# Side-chain changes in an antibody Fv against a UPF0033 domain-containing protein

The target was a UPF0033 domain-containing protein from Bacillota: MAVVDLDTLGLTCPFPLIKVQKKMAELSAGDVLRVETDCISATENIPNWAQKMQYPCQVKKIGSGRWEITVTKK

The starting Fv, numbered sequentially along each chain, was: VH: QVQLQESGPGLVKPSETLSLTCTVSGFDISDLRLHWVRQAPGKGLEWLGVIYVGGKTHYNTPFTSRLTISVDTSKNQFSLKLSSVTAADTAVYYCARAVSSALGHWGQGTLVTVSS VL: EIVLTQSPDFQSVTPKEKVTITCRASQSVYSALHWYQQKPDQSPKLLIKHADELQSGIPSRFSGSGSGTDFTLTINSLEAEDAATYYCQQSDFNPDTFGQGTKLEIK

Here is the predicted structure of the unmutated complex.
């Protein structure tokens, strides 16, 4: 099991989700992707996508306009 | 493991442009958010600016007219250019990679002296 | 700009004692406050990220706490190797800013 960081600060939607999708395809079951974003739409788009994939997902506000989103590959 | 190493001339004349590179190994440079930080001798840390994934930059207010931060992915290098330097720009210059917005990986630093 | 004010600026301390360094932000930075150690002629080293997350390879005698505007770095039983300058840094709002530093020396 690995925790992999993905930095998407400065990217406008939908690019954070696109990067998440690409990176998750490289991961193995049980790995955790930890995403940092400053795009508020990503806090809905990434969890919605994760739900469709049945990947557990959490969103945490970590600052002003800053969120950490964790996605676990199943 | 990500490794960062600053390089450039150690001596720059007043009014000229300070030019530094940060060479990256052990990671895909296109996925890095990189910061530049400097430290004048005997002083504290001063944040200069950041280049985000995707190439956007943000500079500390005093430097907005003089500072350019860029990336060259073909050379695995980030660059810093600071124009119109004075003795006040004498410092150790660091490049540092952000991980969850904390500066988790630092280069060794390079001293630049501005002197005639 | 968010100003970070550290206290104290300087402290001479006896080994094995508990040391507390504070960092106060001029406005809330939530938990986006990080602590660094810098020894002479070395690069800063990340000790604690996001107020309380101890970094791998950092001794457990270091801990961090706080949120919002008031943050604390604690060294629980100081060792001689801990003589260094300590900085806090916030990443919540550009420009990122550093505290002015706290220098610890051994008595």
């Amino acid at each position: 099991m690995a925790v992999v960081d993905l930095d998407t600060l400065g990217l406008t939607c939908p690019f954070p989700l696109i990067k998440v999708q690409k990176k998750m395809a490289e991961l193995s079951a049980g790995d955790v992707l930890r995403v940092e974003t400053d795009c508020i739409s990503a806090t809905e788009n990434i969890p919605n996508w994760a739900q469709k994939m049945q990947y557990p997902c959490q969103v945490k506000k970590i600052g002003s306009g800053r969120w950490e989103i964790t996605v676990t590959k199943k | 493991q990500v490794q960062l190493q600053e390089s450039g001339p150690g001596l720059v004349k007043p009014s000229e442009t300070l030019s530094l590179t940060c060479t990256v190994s052990g990671f895909d440079i296109s996925d890095l958010r990189l910061h530049w930080v400097r430290q004048a001798p005997g002083k504290g840390l001063e944040w200069l600016g950041v280049i985000y994934v995707g190439g956007k930059t943000h500079y500390n207010t005093p430097f907005t007219s003089r500072l350019t931060i860029s990336v060259d992915t073909s050379k695995n290098q980030f660059s810093l250019k600071l124009s119109s330097v004075t003795a006040a720009d004498t410092a150790v210059y660091y490049c540092a990679r952000a991980v969850s917005s904390a500066l988790g990986h630092w280069g060794q630093g390079t001293l630049v002296t501005v002197s005639s | 700009e968010i100003v970070l004010t550290q206290s104290p600026d300087f402290q001479s301390v006896t080994p094995k004692e508990k040391v507390t360094i504070t960092c106060r932000a001029s406005q809330s930075v939530y938990s986006a406050l990080h602590w660094y150690q810098q020894k002479p002629d070395q690069s800063p080293k990340l000790l604690i990220k996001h107020a309380d997350e101890l970094q791998s390879g950092i001794p457990s005698r270091f801990s961090g706490s706080g949120s919002g505007t008031d943050f604390t770095l604690t060294i629980n039983s100081l060792e001689a190797e801990d003589a260094a300058t300590y900085y806090c840094q916030q990443s919540d709002f550009n420009p990122d800013t550093f505290g002015q530093g706290t220098k610890l020396e051994i008595k």

All structures and binding effects described here were computed rather than measured.

## 1. Light-chain Tyr30→Glu + Ser91→Asp

The predicted effect of light-chain Tyr30→Glu + Ser91→Asp on affinity was beneficial. Tyr30 had rested against target Lys61, Gly63 and Ser64, whereas Glu30 formed a salt bridge with Lys61 and a hydrogen bond to Ser64. Asp91 kept serine's backbone hydrogen bond to target Arg66 and added a salt bridge to it. Elsewhere, light-chain Glu53 paired with target Lys60, while heavy-chain Asp31 lost its salt bridge to target Lys19.

Acidic side chains probably suited this basic patch, although the gain could not be divided between the changes. This design became the parent sequence.

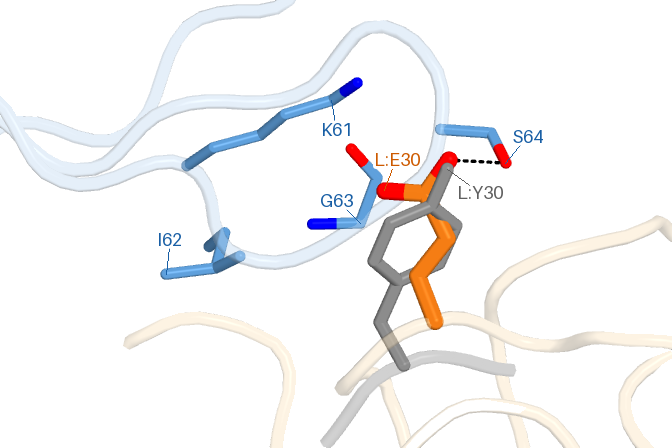
Light-chain Tyr30→Glu, with the old side chain in gray, the new one in orange, and target Lys61, Ile62, Gly63 and Ser64 in blue. These views use one predicted model apiece and draw its polar contacts as dashes; the text goes by what most predictions agree on, which may be fewer bonds.

## 2. Heavy-chain Arg33→Asn

With heavy-chain Arg33→Asn, the modelled interface was far worse than that of the parent sequence. Arg33, in CDR-H1, had formed salt bridges with target Asp7 and Glu36. No reliable structure of the complex emerged, plausibly because short, neutral asparagine could not replace those links.

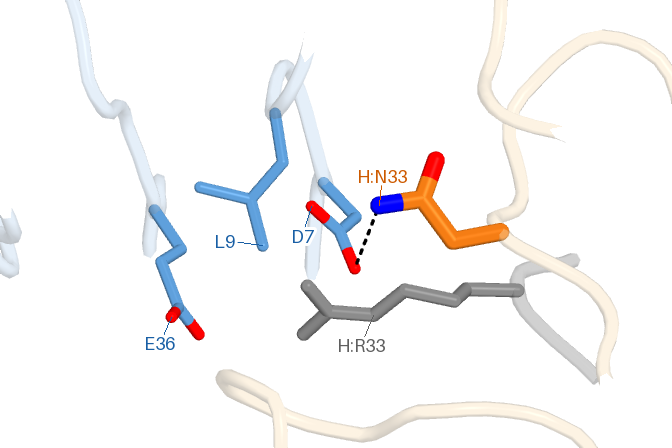
Heavy-chain Arg33→Asn beside target Asp7, Leu9 and Glu36.

## 3. Light-chain Asp92→Gln

Computed affinity after light-chain Asp92→Gln stood below that of the parent sequence. This CDR-L3 residue still lay against target Gly63 and Ser64 and bonded to the Ser64 backbone, but its hydrogen bond to the serine side chain disappeared. Light-chain Glu30 also lost its salt bridge to target Lys61. The longer amide seemed to fit this loop less well.

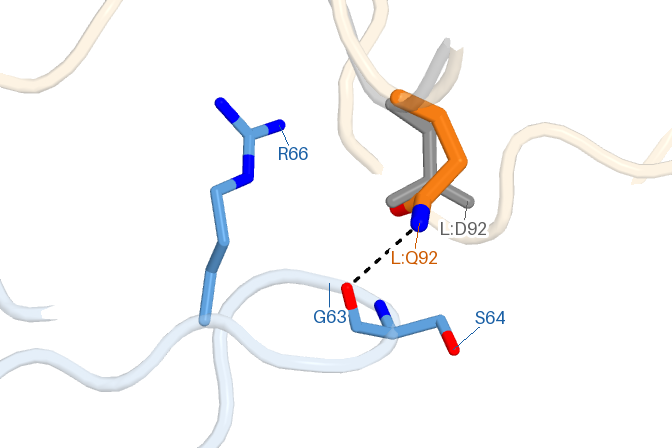
Light-chain Asp92→Gln near target Gly63, Ser64 and Arg66.

## 4. Light-chain Asp91→Ile

For light-chain Asp91→Ile, the prediction was weakened binding relative to the parent sequence. Isoleucine gave up the salt bridge and backbone hydrogen bond to target Arg66 and found no lasting contact of its own. Light-chain Glu30 lost its bonds to target Lys61 and Ser64 too, suggesting that Asp91 helped hold neighbouring contacts in place.

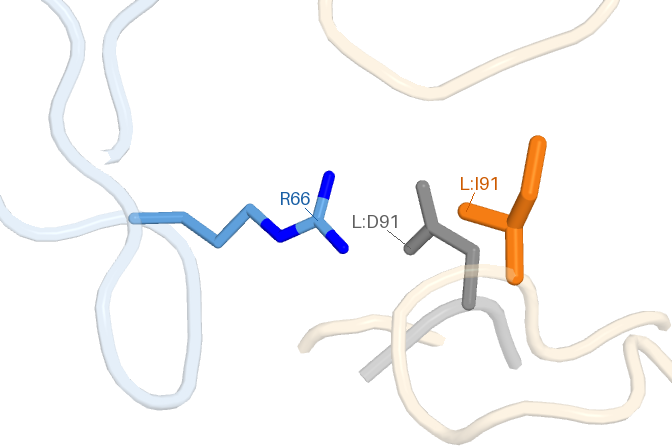
Light-chain Asp91→Ile with target Arg66.

## 5. Heavy-chain Tyr52→Ala + light-chain Asp92→Glu

Carrying heavy-chain Tyr52→Ala + light-chain Asp92→Glu, the binder was expected to interact more weakly than the parent sequence. Alanine removed a marginal CDR-H2 contact with target Leu9. Glu92 gained a salt bridge to target Arg66 but, like glutamine, lost the hydrogen bond to the side chain of target Ser64. Either change could have been responsible.

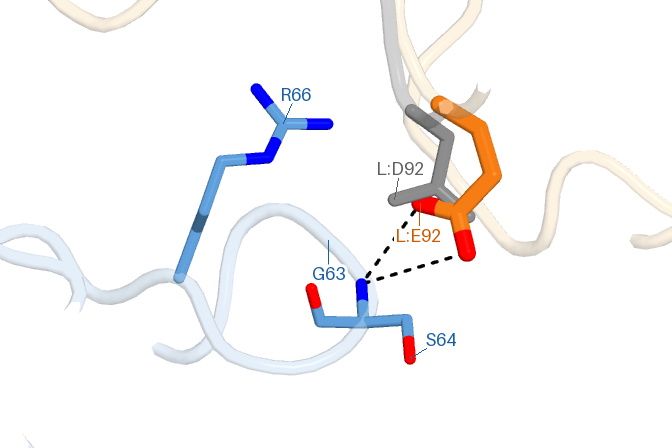
Light-chain Asp92→Glu beside target Gly63, Ser64 and Arg66.

## 6. Heavy-chain Tyr52→Trp

The computed effect of heavy-chain Tyr52→Trp on affinity was severely detrimental. Tyrosine had only grazed target Leu9, yet the variant could not be placed reliably on the target. The larger ring may have lacked room, but the contacts did not explain so large a loss.

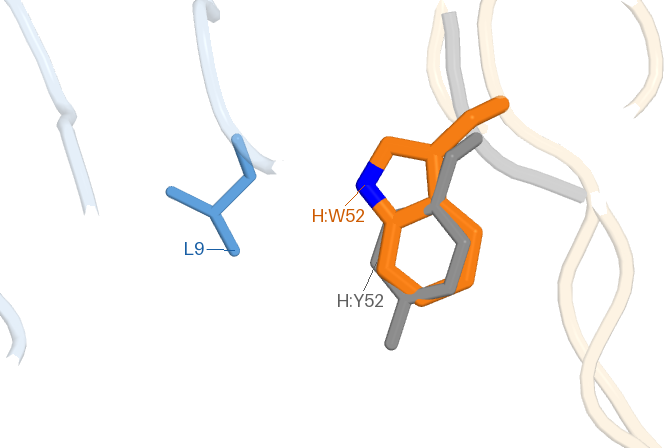
Heavy-chain Tyr52→Trp, overlaid on the earlier design's pose, near target Leu9.

## 7. Heavy-chain Arg33→Phe

The interface predicted for heavy-chain Arg33→Phe was much poorer than that of the parent sequence. Phenylalanine offered bulk but no charge to pair with target Asp7 and Glu36, and the binding arrangement became uncertain. Together with the asparagine result, this pointed to a need for positive charge.

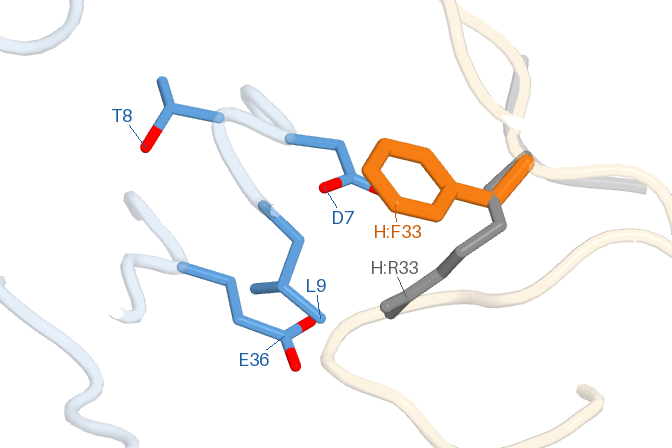
Heavy-chain Arg33→Phe, overlaid on the earlier design's pose, with target Asp7, Thr8, Leu9 and Glu36.

## 8. Heavy-chain Gly54→Asn

Predicted affinity after heavy-chain Gly54→Asn rose above that of the parent sequence. Glycine in CDR-H2 had made no persistent contact, whereas asparagine hydrogen-bonded to the backbone of target Gly10. Heavy-chain Arg33 and Val53 also settled against target Leu9 and Leu11, respectively. Loops often expose backbone groups, and the amide probably took advantage of one. This design became the parent sequence.

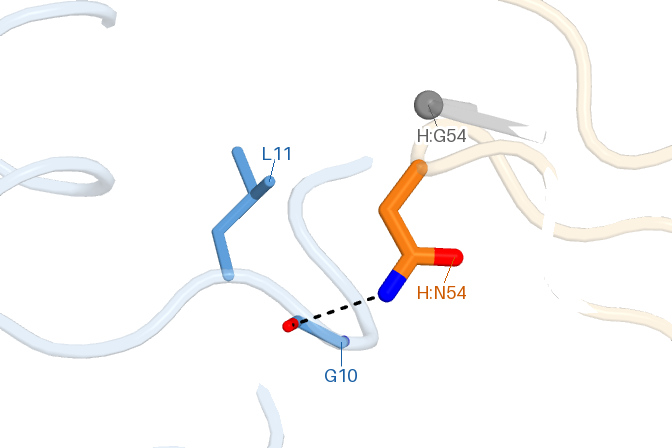
Heavy-chain Gly54→Asn next to target Gly10 and Leu11.

## 9. Heavy-chain Val53→Leu

For heavy-chain Val53→Leu, modelled binding was greatly weakened relative to the parent sequence. Valine had fitted against target Asp7, Thr8 and Leu11, but leucine retained only Asp7. Since both are hydrophobic, valine's compact, beta-branched shape was probably what mattered.

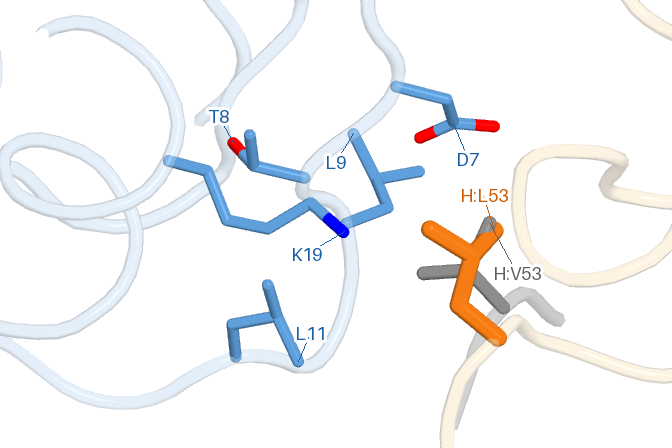
Heavy-chain Val53→Leu among target Asp7, Thr8, Leu9, Leu11 and Lys19.

## 10. Heavy-chain Arg33→Asn

Carrying heavy-chain Arg33→Asn, now alongside Asn54, the binder formed a far weaker predicted interaction than the parent sequence. The change removed the side chain that had touched target Leu9 and paired with Asp7 and Glu36, and again no dependable complex resulted. The added CDR-H2 hydrogen bond apparently could not compensate.

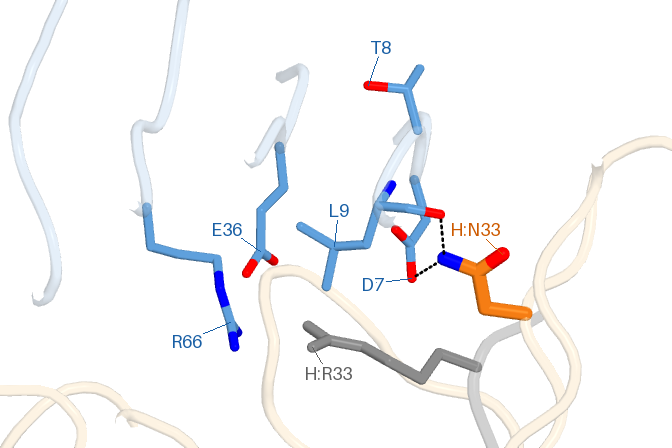
Heavy-chain Arg33→Asn with target Asp7, Thr8, Leu9, Glu36 and Arg66.

## 11. Heavy-chain Ser100→Phe

The expected effect of heavy-chain Ser100→Phe on affinity was detrimental. Serine in CDR-H3 had hydrogen-bonded to target Glu68. Phenylalanine traded that for packing across target Asp5, Arg34, Val35, Glu36 and Glu68 and a backbone hydrogen bond to Glu36, while heavy-chain Val99 came away from target Asp5. Covering charged strand residues with a nonpolar ring probably cost more than the wider contact returned.

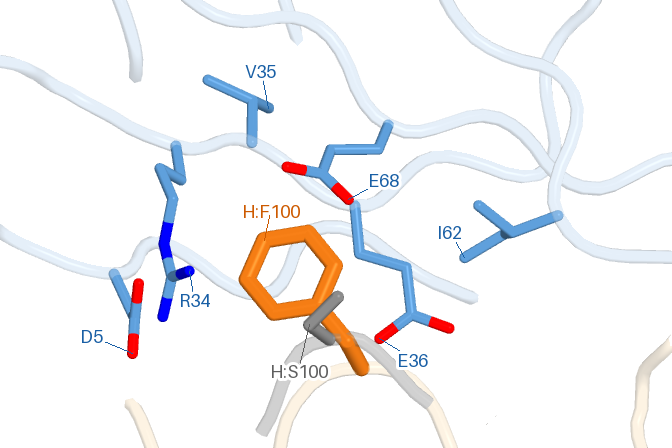
Heavy-chain Ser100→Phe near target Asp5, Arg34, Val35, Glu36 and Glu68.

## 12. Light-chain Glu30→Leu

With light-chain Glu30→Leu, the computed interface was worse than that of the parent sequence. Leucine in CDR-L1 leaned on target Gly63 and Ser64, much as the original tyrosine had, but could not keep the Lys61 salt bridge or Ser64 hydrogen bond. This suggested that glutamate's polar contacts contributed in their own right.

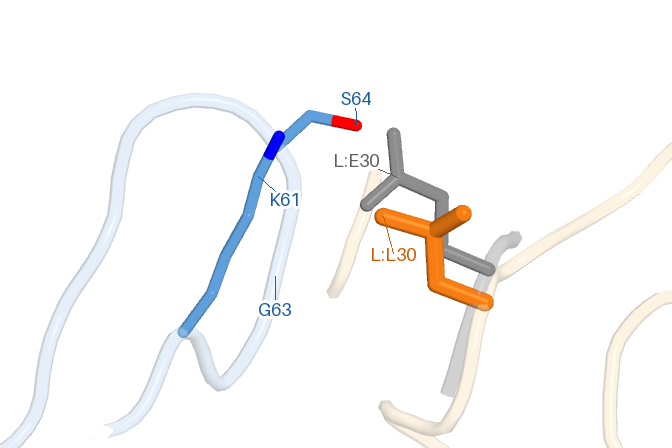
Light-chain Glu30→Leu beside target Lys61, Gly63 and Ser64.

## 13. Light-chain Glu30→His + Glu53→Gln

Modelled affinity after light-chain Glu30→His + Glu53→Gln stood far below that of the parent sequence. The salt bridges to target Lys61 and Lys60 vanished, leaving His30 against target Gly63 and Ser64, and Gln53 in CDR-L2 hydrogen-bonded to target Glu68. The binder shifted, and heavy-chain Arg33 lost its pairing with target Glu36. Removing the acids may have loosened the light chain's anchorage, though neither change was isolated.

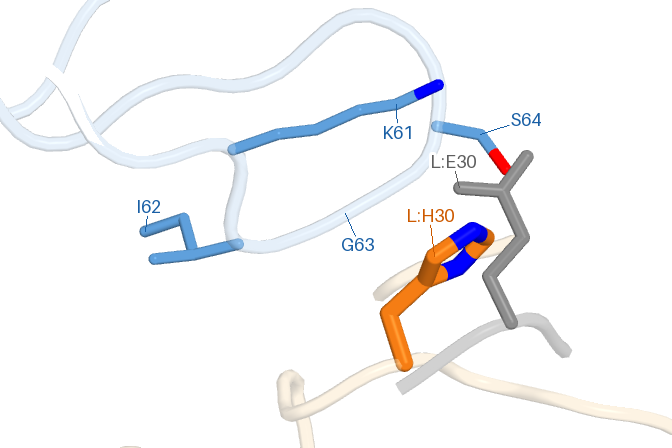
Light-chain Glu30→His with target Lys61, Ile62, Gly63 and Ser64.

## 14. Light-chain Asp92→His

For light-chain Asp92→His, the prediction was sharply weakened binding relative to the parent sequence. Histidine merely brushed target Ser64, losing the hydrogen bonds to its backbone and side chain, and light-chain Glu30 lost its bonds to target Lys61 and Ser64. Every replacement at position 92 had broken the side-chain bond, suggesting that aspartate's short reach suited this loop.

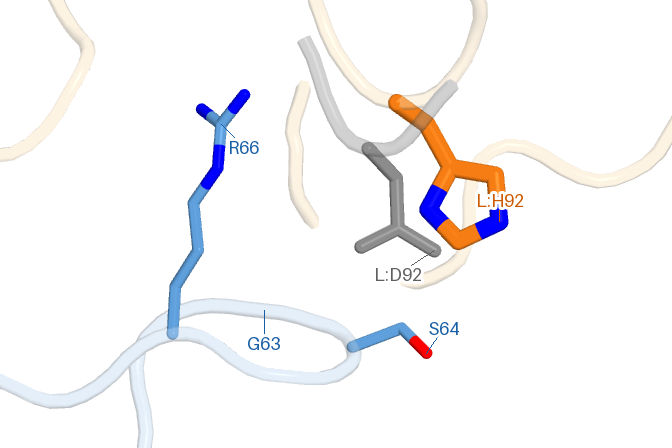
Light-chain Asp92→His next to target Gly63, Ser64 and Arg66.

## 15. Heavy-chain Asp31→Arg

Carrying heavy-chain Asp31→Arg, the binder was predicted to hold the target far more weakly than the parent sequence did. Aspartate in CDR-H1 had made only glancing contact with target Asp7 and the helix residues Lys19 and Lys23. Arginine brought positive charge close to Lys23, so repulsion was a likely cause.

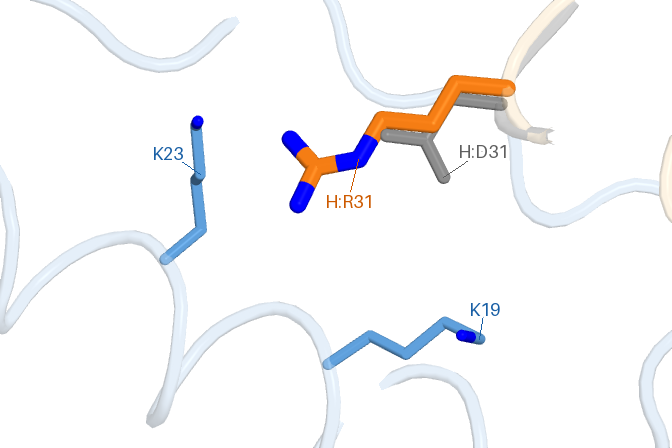
Heavy-chain Asp31→Arg near target Lys19 and Lys23.

## 16. Heavy-chain Ser100→Thr

The modelled effect of heavy-chain Ser100→Thr on affinity was beneficial. Threonine preserved the hydrogen bond to target Glu68 and added packing against Arg34 and Glu68, while heavy-chain Arg97 bonded to the backbone of target Asp5. Unlike phenylalanine, it added a little bulk without sacrificing the hydroxyl, which probably explained the difference. This design became the parent sequence.

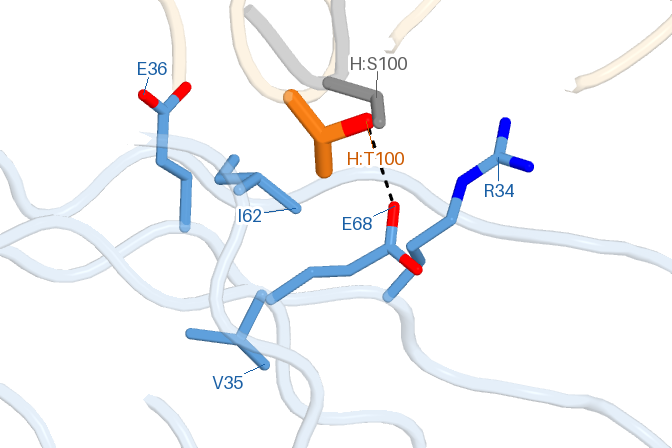
Heavy-chain Ser100→Thr among target Arg34, Val35, Glu36, Ile62 and Glu68.

## 17. Heavy-chain Leu32→Ser

The interface predicted for heavy-chain Leu32→Ser was better than that of the parent sequence. Both residues made only faint contact with target Asp7 from CDR-H1, and heavy-chain Arg97 lost its hydrogen bond to target Asp5. The contacts did not account for the gain, but the change was kept.

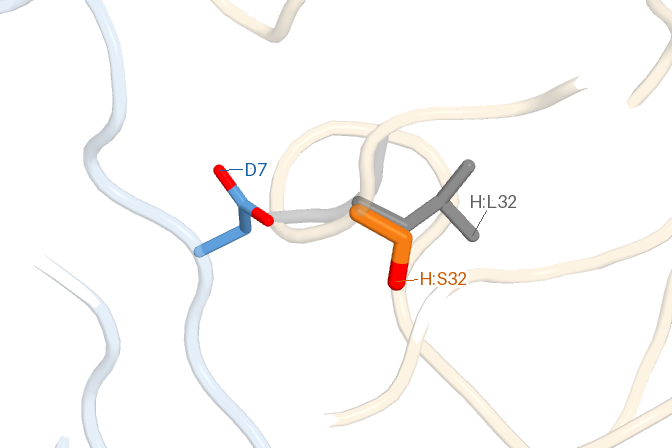
Heavy-chain Leu32→Ser beside target Asp7.

## The resulting design and the target's preferences

Design 17 was the best overall, with a confidently modelled interface and far better predicted binding than the start. It carried light-chain Tyr30→Glu + Ser91→Asp and heavy-chain Leu32→Ser + Gly54→Asn + Ser100→Thr.

Its sequence was: VH: QVQLQESGPGLVKPSETLSLTCTVSGFDISDSRLHWVRQAPGKGLEWLGVIYVNGKTHYNTPFTSRLTISVDTSKNQFSLKLSSVTAADTAVYYCARAVTSALGHWGQGTLVTVSS VL: EIVLTQSPDFQSVTPKEKVTITCRASQSVESALHWYQQKPDQSPKLLIKHADELQSGIPSRFSGSGSGTDFTLTINSLEAEDAATYYCQQDDFNPDTFGQGTKLEIK

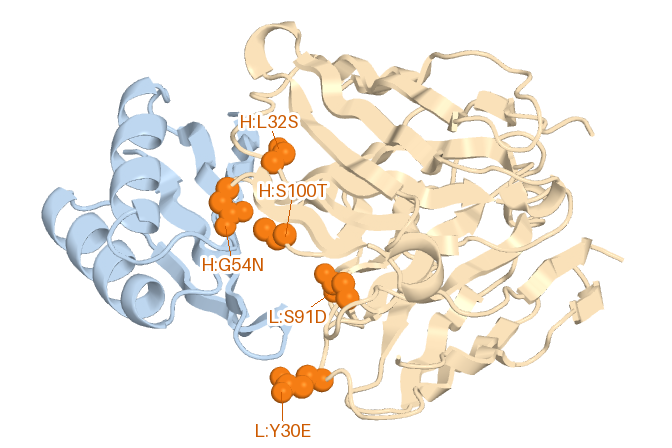
The whole final complex, with the target in pale blue, the binder in pale orange, and side chains that differ from the start as orange spheres.

The predictions favored matching charge patch by patch. On the light chain, that meant acids: Glu30 for target Lys61, Asp91 for target Arg66, Asp92 for hydrogen bonding to target Ser64 and, less certainly, Glu53 for target Lys60. On the heavy chain, it meant a long, positive Arg33 for target Asp7 and Glu36, and an acidic Asp31, which paired with target Lys19 and Lys23 in the final model.

Around these anchors, the predictions favored modest heavy-chain side chains: beta-branched Val53, an amide at 54 for the target Gly10 backbone, threonine at 100 for target Glu68 and, for unclear reasons, serine at 32. They disfavored replacing Arg33, placing positive charge at heavy-chain 31, enlarging heavy-chain Tyr52 or Val53, and exchanging salt bridges or side-chain hydrogen bonds for nonpolar bulk.